Scientist: The target is a transposase, with this sequence: MQDKASASLRRRRKALLRQLPPLEAVLRGSLIERYKRCGKPGCKCAKGPGHGPKYYLSVSRTGARPQMDYVPQDYQAQVTAYLDNYRRIREILDELCAINRELLHRREAF

The starting antibody Fv, numbered sequentially along its heavy (HC) and light (LC) chains, is: VH: EVQLVESGGGLVQPGGSLRLSCAASGYTSSNYYINWVRQAPGKGLEWMGWINTGSGTTIYADSVKGRFTFSLDTSKSTAYLQMNSLRAEDTAVYYCARSLNLYFFDYWGQGTLVTVSS VL: DIQMTQSPSSLSASVGDRVTITCKASQNIFSFLAWYQQKPGKAPKALIYSASTRVSGVPYRFSGSGSGTDFTLTISSLQPEDFATYYCQQSDPYSTTFGQGTKVEIK

Predicted structure:
Amino acid sequence: MQDKASASLRRRRKALLRQLPPLEAVLRGSLIERYKRCGKPGCKCAKGPGHGPKYYLSVSRTGARPQMDYVPQDYQAQVTAYLDNYRRIREILDELCAINRELLHRREAF
Amino acid sequence: EVQLVESGGGLVQPGGSLRLSCAASGYTSSNYYINWVRQAPGKGLEWMGWINTGSGTTIYADSVKGRFTFSLDTSKSTAYLQMNSLRAEDTAVYYCARSLNLYFFDYWGQGTLVTVSS
Amino acid sequence: DIQMTQSPSSLSASVGDRVTITCKASQNIFSFLAWYQQKPGKAPKALIYSASTRVSGVPYRFSGSGSGTDFTLTISSLQPEDFATYYCQQSDPYSTTFGQGTKVEIK
């Protein structure tokens, strides 16, 4: 970052905006794999991993336990795609911030 | 299971028109992207653009802008590619491909051949 | 636009060989690269997305790595069904660019 020309930094900043995914298509969280115990007497799942796997979207909440939303099998691909979009947005925002911090450090116009 | 089936390919003369269909099945969401990708004989893959099945929003590659149009019939879960003013260099196998996030294509149809020749 | 350059354009290998294909982006695409396999007369099939995540049902002998501009697809032990052409791909909402392809042939 420090050894790049300021013009190159501004060109990269502009190019990053084209890489943003559609903001309507985002989810934050993690896919969590779980096995469910059935509770029936004599079922082998009582002594091993439960029946599964089942997937949940775990979303962190400030000051609370994570929210867990069941993800049906036919939703898993799209939930993953929306989580990938969130990660891409975060990476782009981090790089935009890094470029702007370097311009500030140089005392140059944004 | 998600399936995409293209149809409508064939032989057409230069300057002609042709409409391709992409029928989708096996998925209940109405918000995804149908991408059109073509492959000339013996060549690589060329992306042509996409249509969003929820909003109808379209994006076209520069190479086909103005000559090709994407559309939808949501009651039939079918996307269309209208090709006008066809040229010999449009000869290719035409694929439709699904994307959920615009960054990779998880399902592809089998393709339909369009031959533009005198 | 972002250009994707694959290396090599073709290679010959034997069943059981370890095969490595590279793909270089003309600018930073983070980890957002996909790999496809295409057999003659067939549609491409997705193998890897987000640089290293295998698509469901893809054999574990396929792995992807890299970030930024330099990416690699590795087939750890080539099988008879792996002789095909491989493409890398990057996309943004306004453009999709494929590499030119790498043909993997039987030696």
């Amino acid at each position: 970052m420090q050894d790049k020309a300021s013009a190159s930094l501004r060109r990269r900043r502009k190019a990053l905006l084209r890489q943003l995914p559609p903001l309507e298509a985002v989810l934050r969280g993690s896919l969590i794999e779980r096995y469910k115990r059935c509770g029936k007497p004599g079922c082998k799942c009582a002594k091993g991993p439960g029946h599964g796997p089942k997937y949940y979207l775990s979303v962190s909440r400030t000051g609370a336990r994570p929210q867990m939303d069941y993800v049906p099998q036919d939703y898993q691909a799209q939930v993953t795609a929306y989580l990938d979009n969130y990660r891409r947005i975060r990476e782009i925002l981090d790089e935009l911030c890094a470029i702007n911090r370097e311009l500030l450090h140089r005392r140059e116009a944004f | 299971e998600v399936q995409l089936v293209e149809s409508g390919g064939g032989l057409v003369q230069p300057g002609g028109s042709l409409r391709l269909s992409c029928a989708a099945s096996g998925y209940t969401s109405s918000n995804y992207y149908i991408n059109w990708v073509r492959q000339a004989p013996g060549k690589g893959l060329e992306w042509m653009g996409w249509i969003n099945t929820g909003s109808g929003t379209t994006i076209y590659a520069d190479s086909v802008k103005g000559r090709f149009t994407f559309s939808l019939d949501t009651s039939k879960s079918t996307a269309y590619l209208q090709m006008n003013s066809l040229r010999a260099e449009d000869t290719a196998v035409y694929y439709c491909a699904r994307s959920l996030n615009l960054y990779f294509f998880d399902y592809w149809g089998q393709g339909t051949l369009v031959t533009v020749s005198s | 636009d972002i250009q994707m350059t694959q290396s090599p354009s073709s290679l010959s290998a034997s069943v059981g060989d370890r095969v490595t294909i590279t793909c270089k982006a003309s600018q930073n695409i983070f980890s957002f690269l996909a790999w496809y396999q295409q057999k003659p007369g067939k549609a491409p099939k997705a193998l890897i997305y987000s640089a290293s995540t295998r698509v469901s049902g893809v054999p574990y002998r396929f792995s992807g790595s890299g970030s930024g501009t330099d990416f690699t697809l590795t087939i750890s032990s080539l099988q008879p069904e792996d002789f095909a052409t491989y493409y890398c791909q990057q996309s943004d909402p306004y453009s999709t660019t494929f590499g030119q392809g790498t043909k993997v042939e039987i030696k």

Colleague: All structures and binding changes here are computational predictions, not experimental observations.

Scientist: The first round is LC P93Y, replacing a CDR-L3 proline that rests against target Gln19 and Leu20. Which direction does the predicted affinity move?

Colleague: Nowhere; it stays about level, so the starting design remains our template, the best design so far. The tyrosine lies against target Pro22 instead, apparently an even trade.

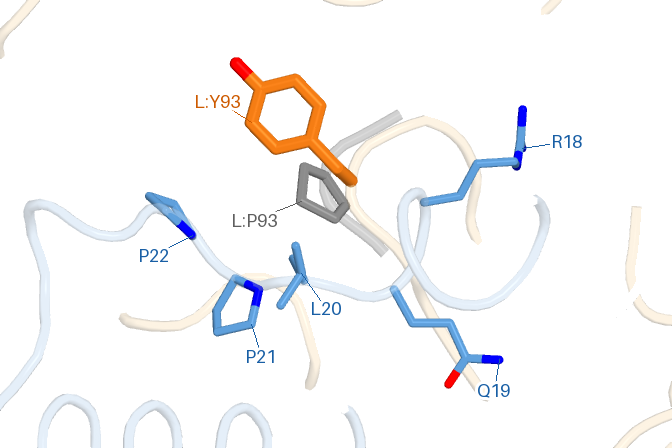
LC P93Y beside target Arg18 to Pro22, with the old side chain gray, the new one orange and target residues blue. Each close-up shows one of several predicted models, with close polar atoms joined by dashes; the description keeps to bonds found in a majority of the models.

Scientist: HC Tyr27, in CDR-H1, only grazes target Asp74 and Gln78. How would HC Y27P change the interaction?

Colleague: It likely wouldn't, by the prediction, and the template stays. Proline makes no lasting contact, and HC Ser29 loses its hydrogen bond to target Gln78, suggesting that this edge contributes little.

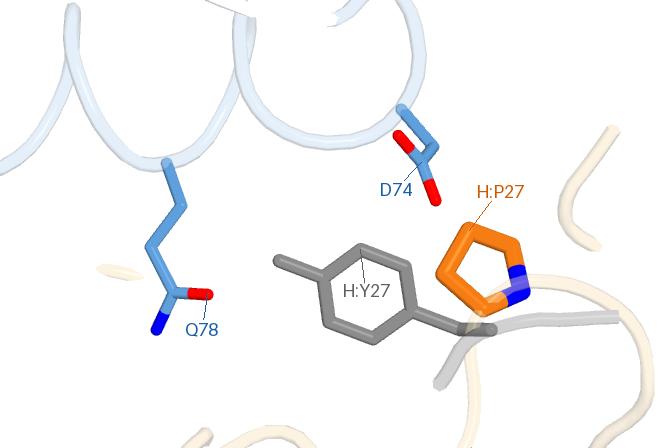
HC Y27P near target Asp74 and Gln78.

Scientist: Next is HC Y103S + LC P93Y + LC Y94N. HC Tyr103, in CDR-H3, hydrogen-bonds to the target's Gln19 backbone and touches its Pro21 and Arg88. LC Pro93 meets target Gln19 and Leu20, and LC Tyr94 meets target Arg18. Does this variant enhance binding?

Colleague: Yes, it enhances predicted binding and becomes the template. HC Ser103 hydrogen-bonds to target Asp84, and LC Asn94 stays against target Arg18. LC Tyr93 covers target Leu20, Pro21 and Pro22 and hydrogen-bonds to Asn85. Meanwhile, HC Asn31 loses its backbone bond to target Gln78, HC Leu100 leaves that residue, and HC Leu102 leaves target Pro22. Removing one tyrosine may make room for another near target Pro21, but no single replacement can take the credit.

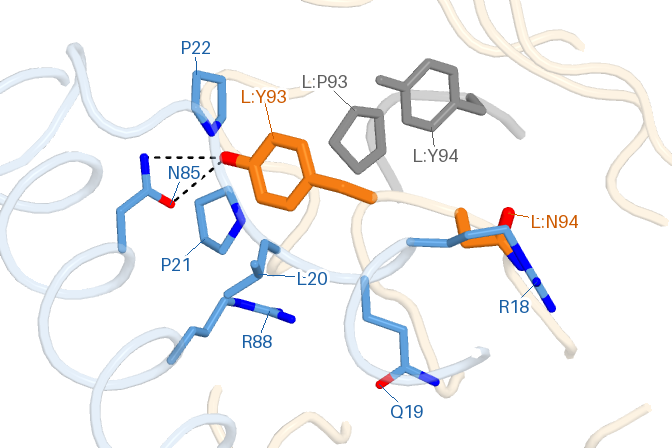
LC P93Y + LC Y94N with target Arg18 to Pro22, Asn85 and Arg88.

Scientist: HC N31D + LC Y93R + LC N94Y changes a CDR-H1 residue brushing target Glu24 and Gln78, the tyrosine on target Leu20 to Pro22 and Asn85, and the asparagine on target Arg18. Where does affinity go?

Colleague: Sharply downward in the prediction, so the template stands. No reliable binding arrangement emerges. Losing the ring against the target's proline loop is a plausible cause, though the effects can't be separated.

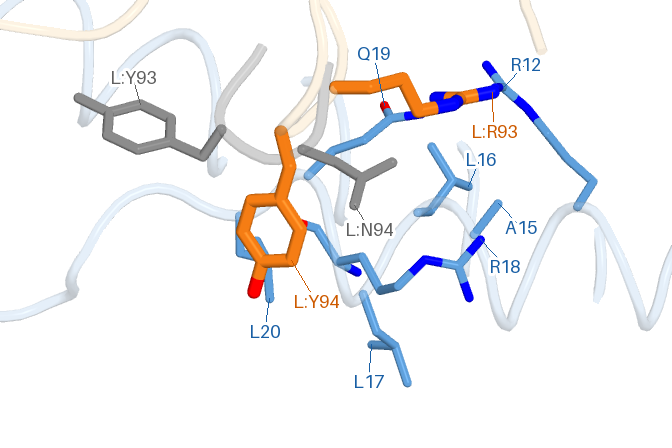
LC Y93R + LC N94Y, overlaid on the template's pose, with target Arg12 and Ala15 to Leu20.

Scientist: HC Asn101, in CDR-H3, touches target Ala81 and hydrogen-bonds to its backbone. LC Gln27, in CDR-L1, bonds to target Arg12, and LC Asp92, in CDR-L3, touches target Gln19. How would HC N101M + LC Q27E + LC D92R change the interaction?

Colleague: It would be expected to weaken it greatly, and none is kept. The antibody can't be placed with confidence. Methionine lacks asparagine's hydrogen-bonding amide, and arginine may suit this arginine-rich surface poorly, but either explanation is a guess.

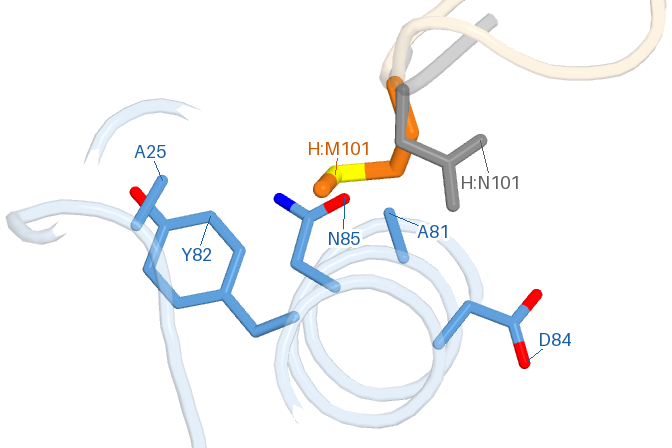
HC N101M, overlaid on the template's pose, near target Ala81, Asp84 and Asn85.

Scientist: Take HC N101D alone, at that same contact with target Ala81. Does it enhance binding?

Colleague: No, it greatly reduces predicted binding, leaving no dependable pose, so asparagine stays. Aspartate has nearly the same shape but cannot donate a hydrogen bond to a backbone carbonyl. Its charge may also repel nearby target Asp84.

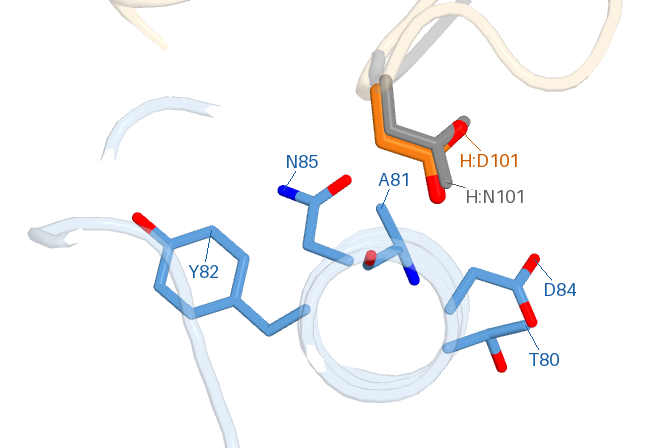
HC N101D, overlaid on the template's pose, near target Thr80, Ala81 and Asp84.

Scientist: Next door, HC Leu100 sits against target Ala77. Which way does affinity move with HC L100S?

Colleague: Downward, as computed, and we keep leucine. The antibody binds in a different orientation, with the serine against target Arg88. Leucine's nonpolar contact probably helps position CDR-H3 on the helix.

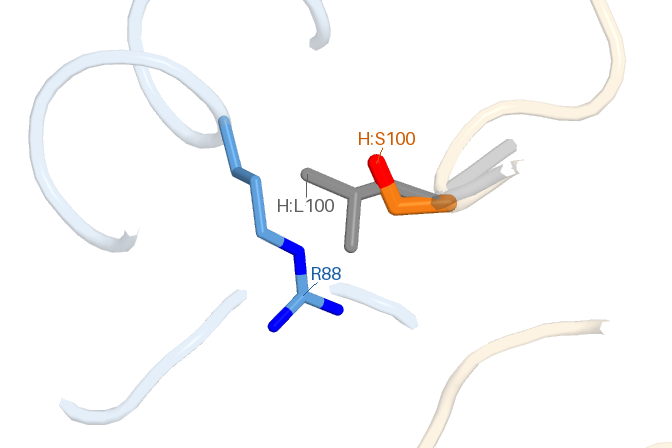
HC L100S with target Arg88, the old binder overlaid on the new pose.

Scientist: LC Tyr49 is a framework residue that just brushes target Thr80. How would LC Y49N change the interaction?

Colleague: It would weaken it severely, according to the prediction, so the template holds. No convincing complex forms. So faint a contact doesn't explain the loss; perhaps the ring supports the neighboring binding loops.

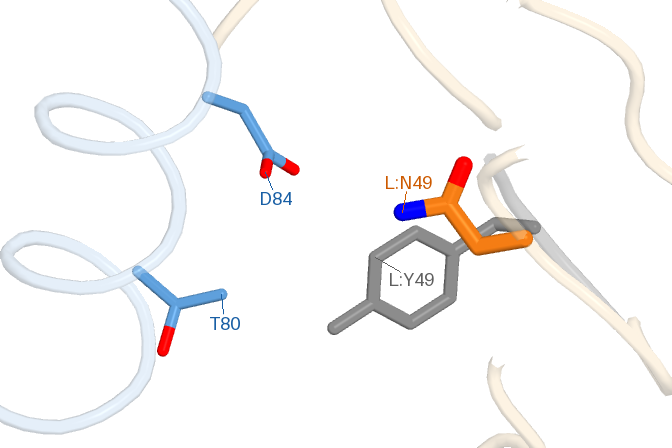
LC Y49N, overlaid on the template's pose, with target Thr80 and Asp84.

Scientist: LC N94Y restores the original tyrosine where asparagine touches target Arg18. Does that enhance binding?

Colleague: No, modelled binding falls, and asparagine is retained. Tyrosine still reaches target Arg18, but LC Tyr93 loses its hydrogen bond to target Asn85. Asparagine may matter by letting its neighbor sit well.

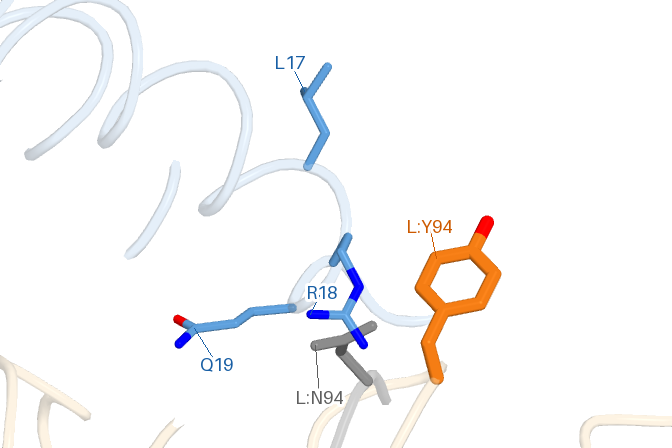
LC N94Y beside target Leu17, Arg18 and Gln19.

Scientist: Now HC S29H + LC S91E + LC Y93G. HC Ser29 skims target Gln78, LC Ser91 makes a backbone hydrogen bond to target Arg88, and LC Tyr93 holds the target's proline loop and Asn85. Which direction does affinity take?

Colleague: Steeply downward in the prediction, and the template is unchanged. The pose is too uncertain to read contacts from. Glycine removes the ring and may loosen CDR-L3, although the other replacements could contribute.

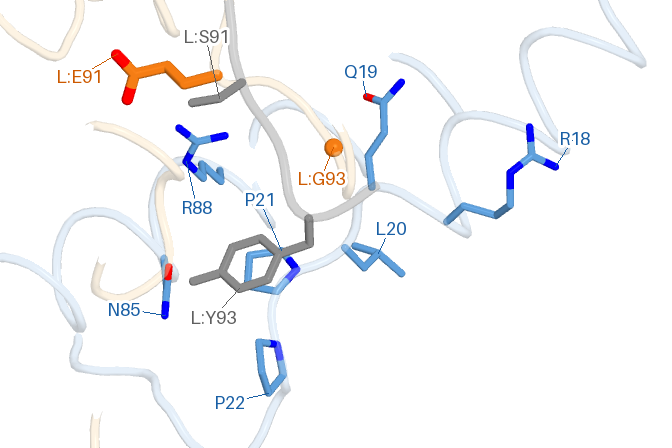
LC Y93G + LC S91E, overlaid on the template's pose, with target Arg18 to Pro22, Asn85 and Arg88.

Scientist: LC Phe32, in CDR-L1, lies against target Arg88 and Glu91. How would LC F32L change the interaction?

Colleague: It is predicted to weaken it greatly, so we pass it over. There is no trustworthy placement. Hydrophobicity alone seems insufficient: a flat ring probably fits along those long side chains better than branched leucine does.

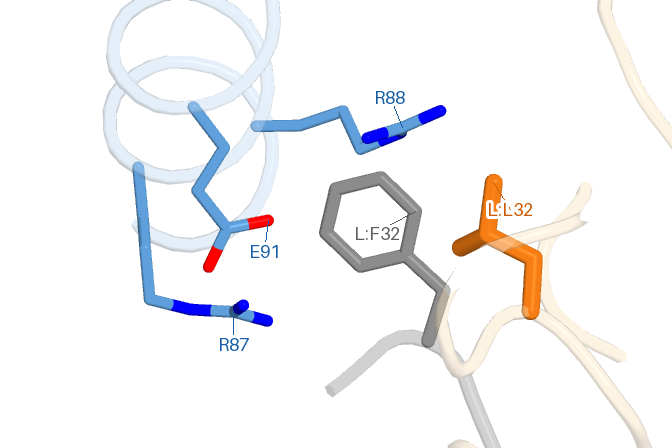
LC F32L with target Arg87, Arg88 and Glu91.

Scientist: Does LC F32W, replacing the same ring on target Arg88 and Glu91, enhance binding?

Colleague: Yes, computed binding improves, and this is the new template. Tryptophan contacts target Gln19, Arg88 and Ile92 and hydrogen-bonds to Glu91. The broader ring and its NH donor apparently outweigh what is lost: the bonds from HC Ser103 to target Asp84 and LC Ser31 to target Arg87, and LC Phe30's contact with target Ile92.

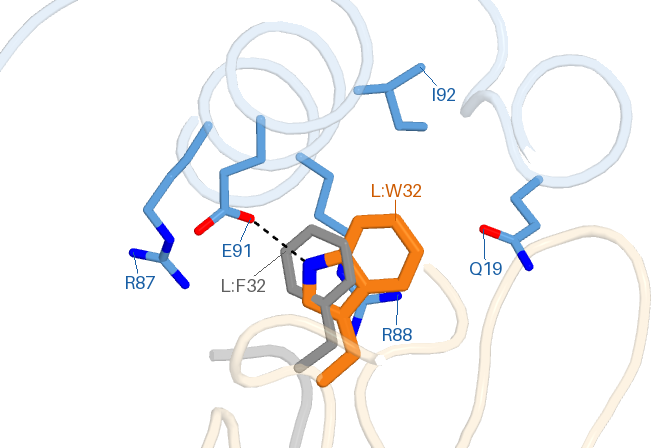
LC F32W with target Gln19, Arg87, Arg88, Glu91 and Ile92.

Scientist: LC Ser50, in CDR-L2, hydrogen-bonds to target Arg87. Which way does affinity move with LC S50D?

Colleague: Far downward, as modelled, so it isn't adopted. The pose shifts and aspartate bonds to target Ser30. HC Leu100 leaves target Ala81, while LC Asn28 and LC Tyr93 lose their bonds to target Glu95 and Asn85, respectively. A salt bridge might seem likely, but target Asp84 and Glu91 flank Arg87 on the helix and may repel another acid.

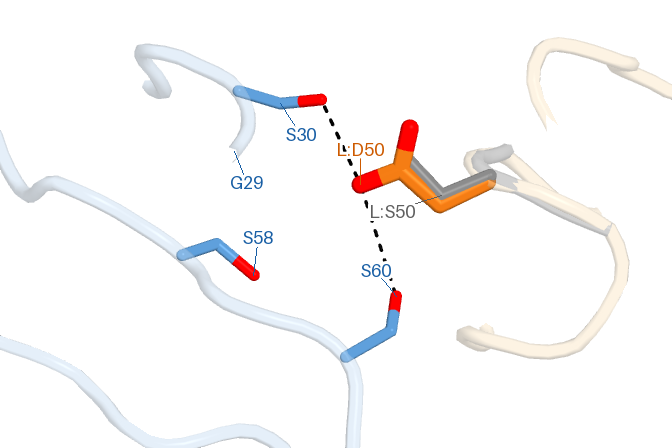
LC S50D with target Gly29, Ser30, Ser58 and Ser60, the old binder overlaid on the new pose.

Scientist: How would HC S29N change the interaction, given that this CDR-H1 serine hardly reaches target Gln78?

Colleague: It likely wouldn't; predicted binding is about the same, and the template stays. Asparagine also just grazes target Gln78, suggesting a peripheral position. HC Leu100 loses contact with target Ala81 at no evident cost.

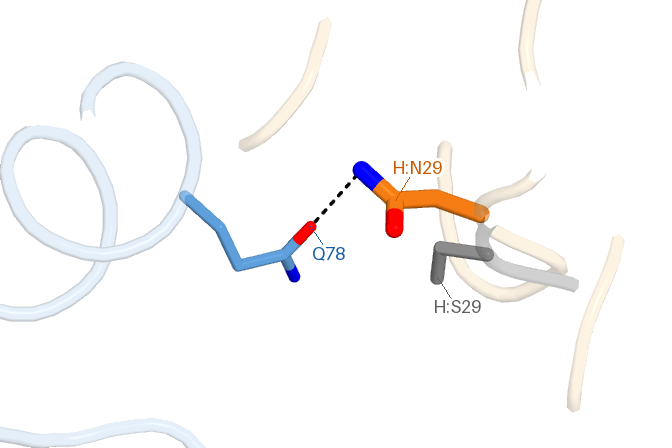
HC S29N beside target Gln78.

Scientist: LC Tyr93 lies across target Leu20, Pro21, Pro22 and Asn85, hydrogen-bonding to the last. Does LC Y93A enhance binding?

Colleague: No, it greatly reduces predicted binding, so tyrosine stays. Alanine has no stable contact, the pose shifts, and HC Leu100 comes off target Ala81. The tyrosine matters here, yet it only matched proline in the starting design, so its value probably depends on its surroundings.

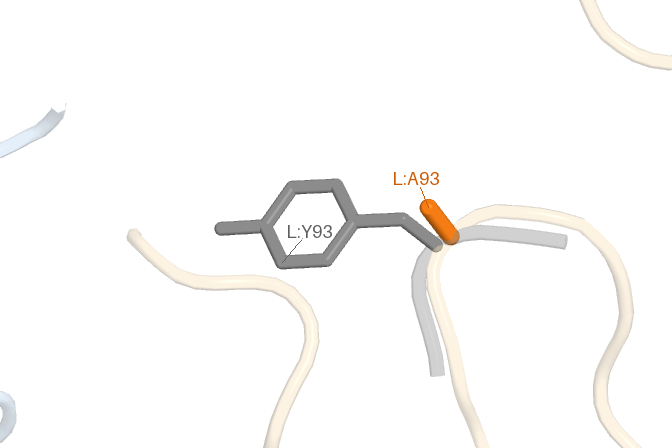
LC Y93A, the old binder overlaid on the new pose, with no target residue close enough to draw.

Scientist: LC S50Y replaces the serine bonded to target Arg87. Which direction does affinity move?

Colleague: Upward in the prediction, and it joins the template. Tyrosine lies against target Arg87 and hydrogen-bonds to Glu91, plausibly suiting both charges while carrying none. HC Leu102 gains a backbone bond to target Arg88, and LC Phe30 regains target Ile92. LC Trp32 trades target Gln19 and Ile92 for Asp84.

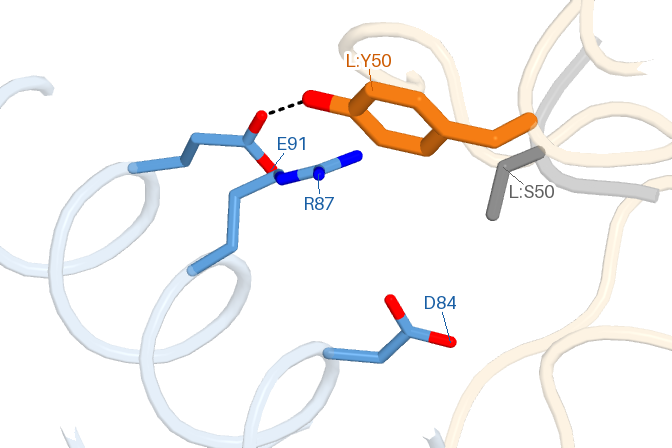
LC S50Y with target Asp84, Arg87 and Glu91.

Scientist: Which design is best overall?

Colleague: The one carrying HC Y103S + LC F32W + LC S50Y + LC P93Y + LC Y94N. It is predicted to bind far better than the start, with a confidently modelled interface: VH: EVQLVESGGGLVQPGGSLRLSCAASGYTSSNYYINWVRQAPGKGLEWMGWINTGSGTTIYADSVKGRFTFSLDTSKSTAYLQMNSLRAEDTAVYYCARSLNLSFFDYWGQGTLVTVSS VL: DIQMTQSPSSLSASVGDRVTITCKASQNIFSWLAWYQQKPGKAPKALIYYASTRVSGVPYRFSGSGSGTDFTLTISSLQPEDFATYYCQQSDYNSTTFGQGTKVEIK

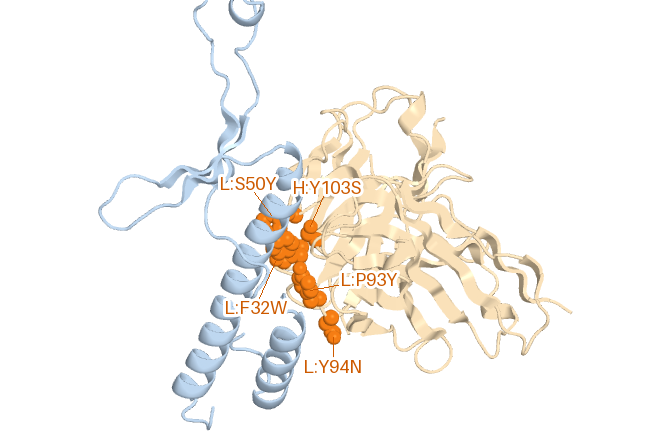
The whole final complex, with the target pale blue, the binder pale orange and side chains that differ from the start as orange spheres.

Scientist: What does this target want from a binder?

Colleague: The predictions favor aromatic side chains that also donate hydrogen bonds. LC Trp32 and LC Tyr50 cover the target's charged helix around Arg87, Arg88 and Glu91. LC Tyr93 spans its Leu20 to Pro22 loop and Asn85, doing better here beside LC Asn94 than beside another tyrosine.

In CDR-H3, they favor nonpolar HC Leu100 against target Ala77 and Ala81, and the neutral amide of HC Asn101 bonding to target Ala81 and Asp84. CDR-L1 adds polar contacts from LC Gln27 and LC Asn28 around target Arg12 and Glu95, and LC Phe30 rests on target Leu16 and Ile92, though no round isolates these.

The predictions argue against aspartate at HC 101 or LC 50, and against small or nonaromatic substitutes for the rings at LC 32, 49 and 93. The single replacements in CDR-H1 make little difference, but LC Tyr49 shows that a residue with scant target contact can still be worth keeping.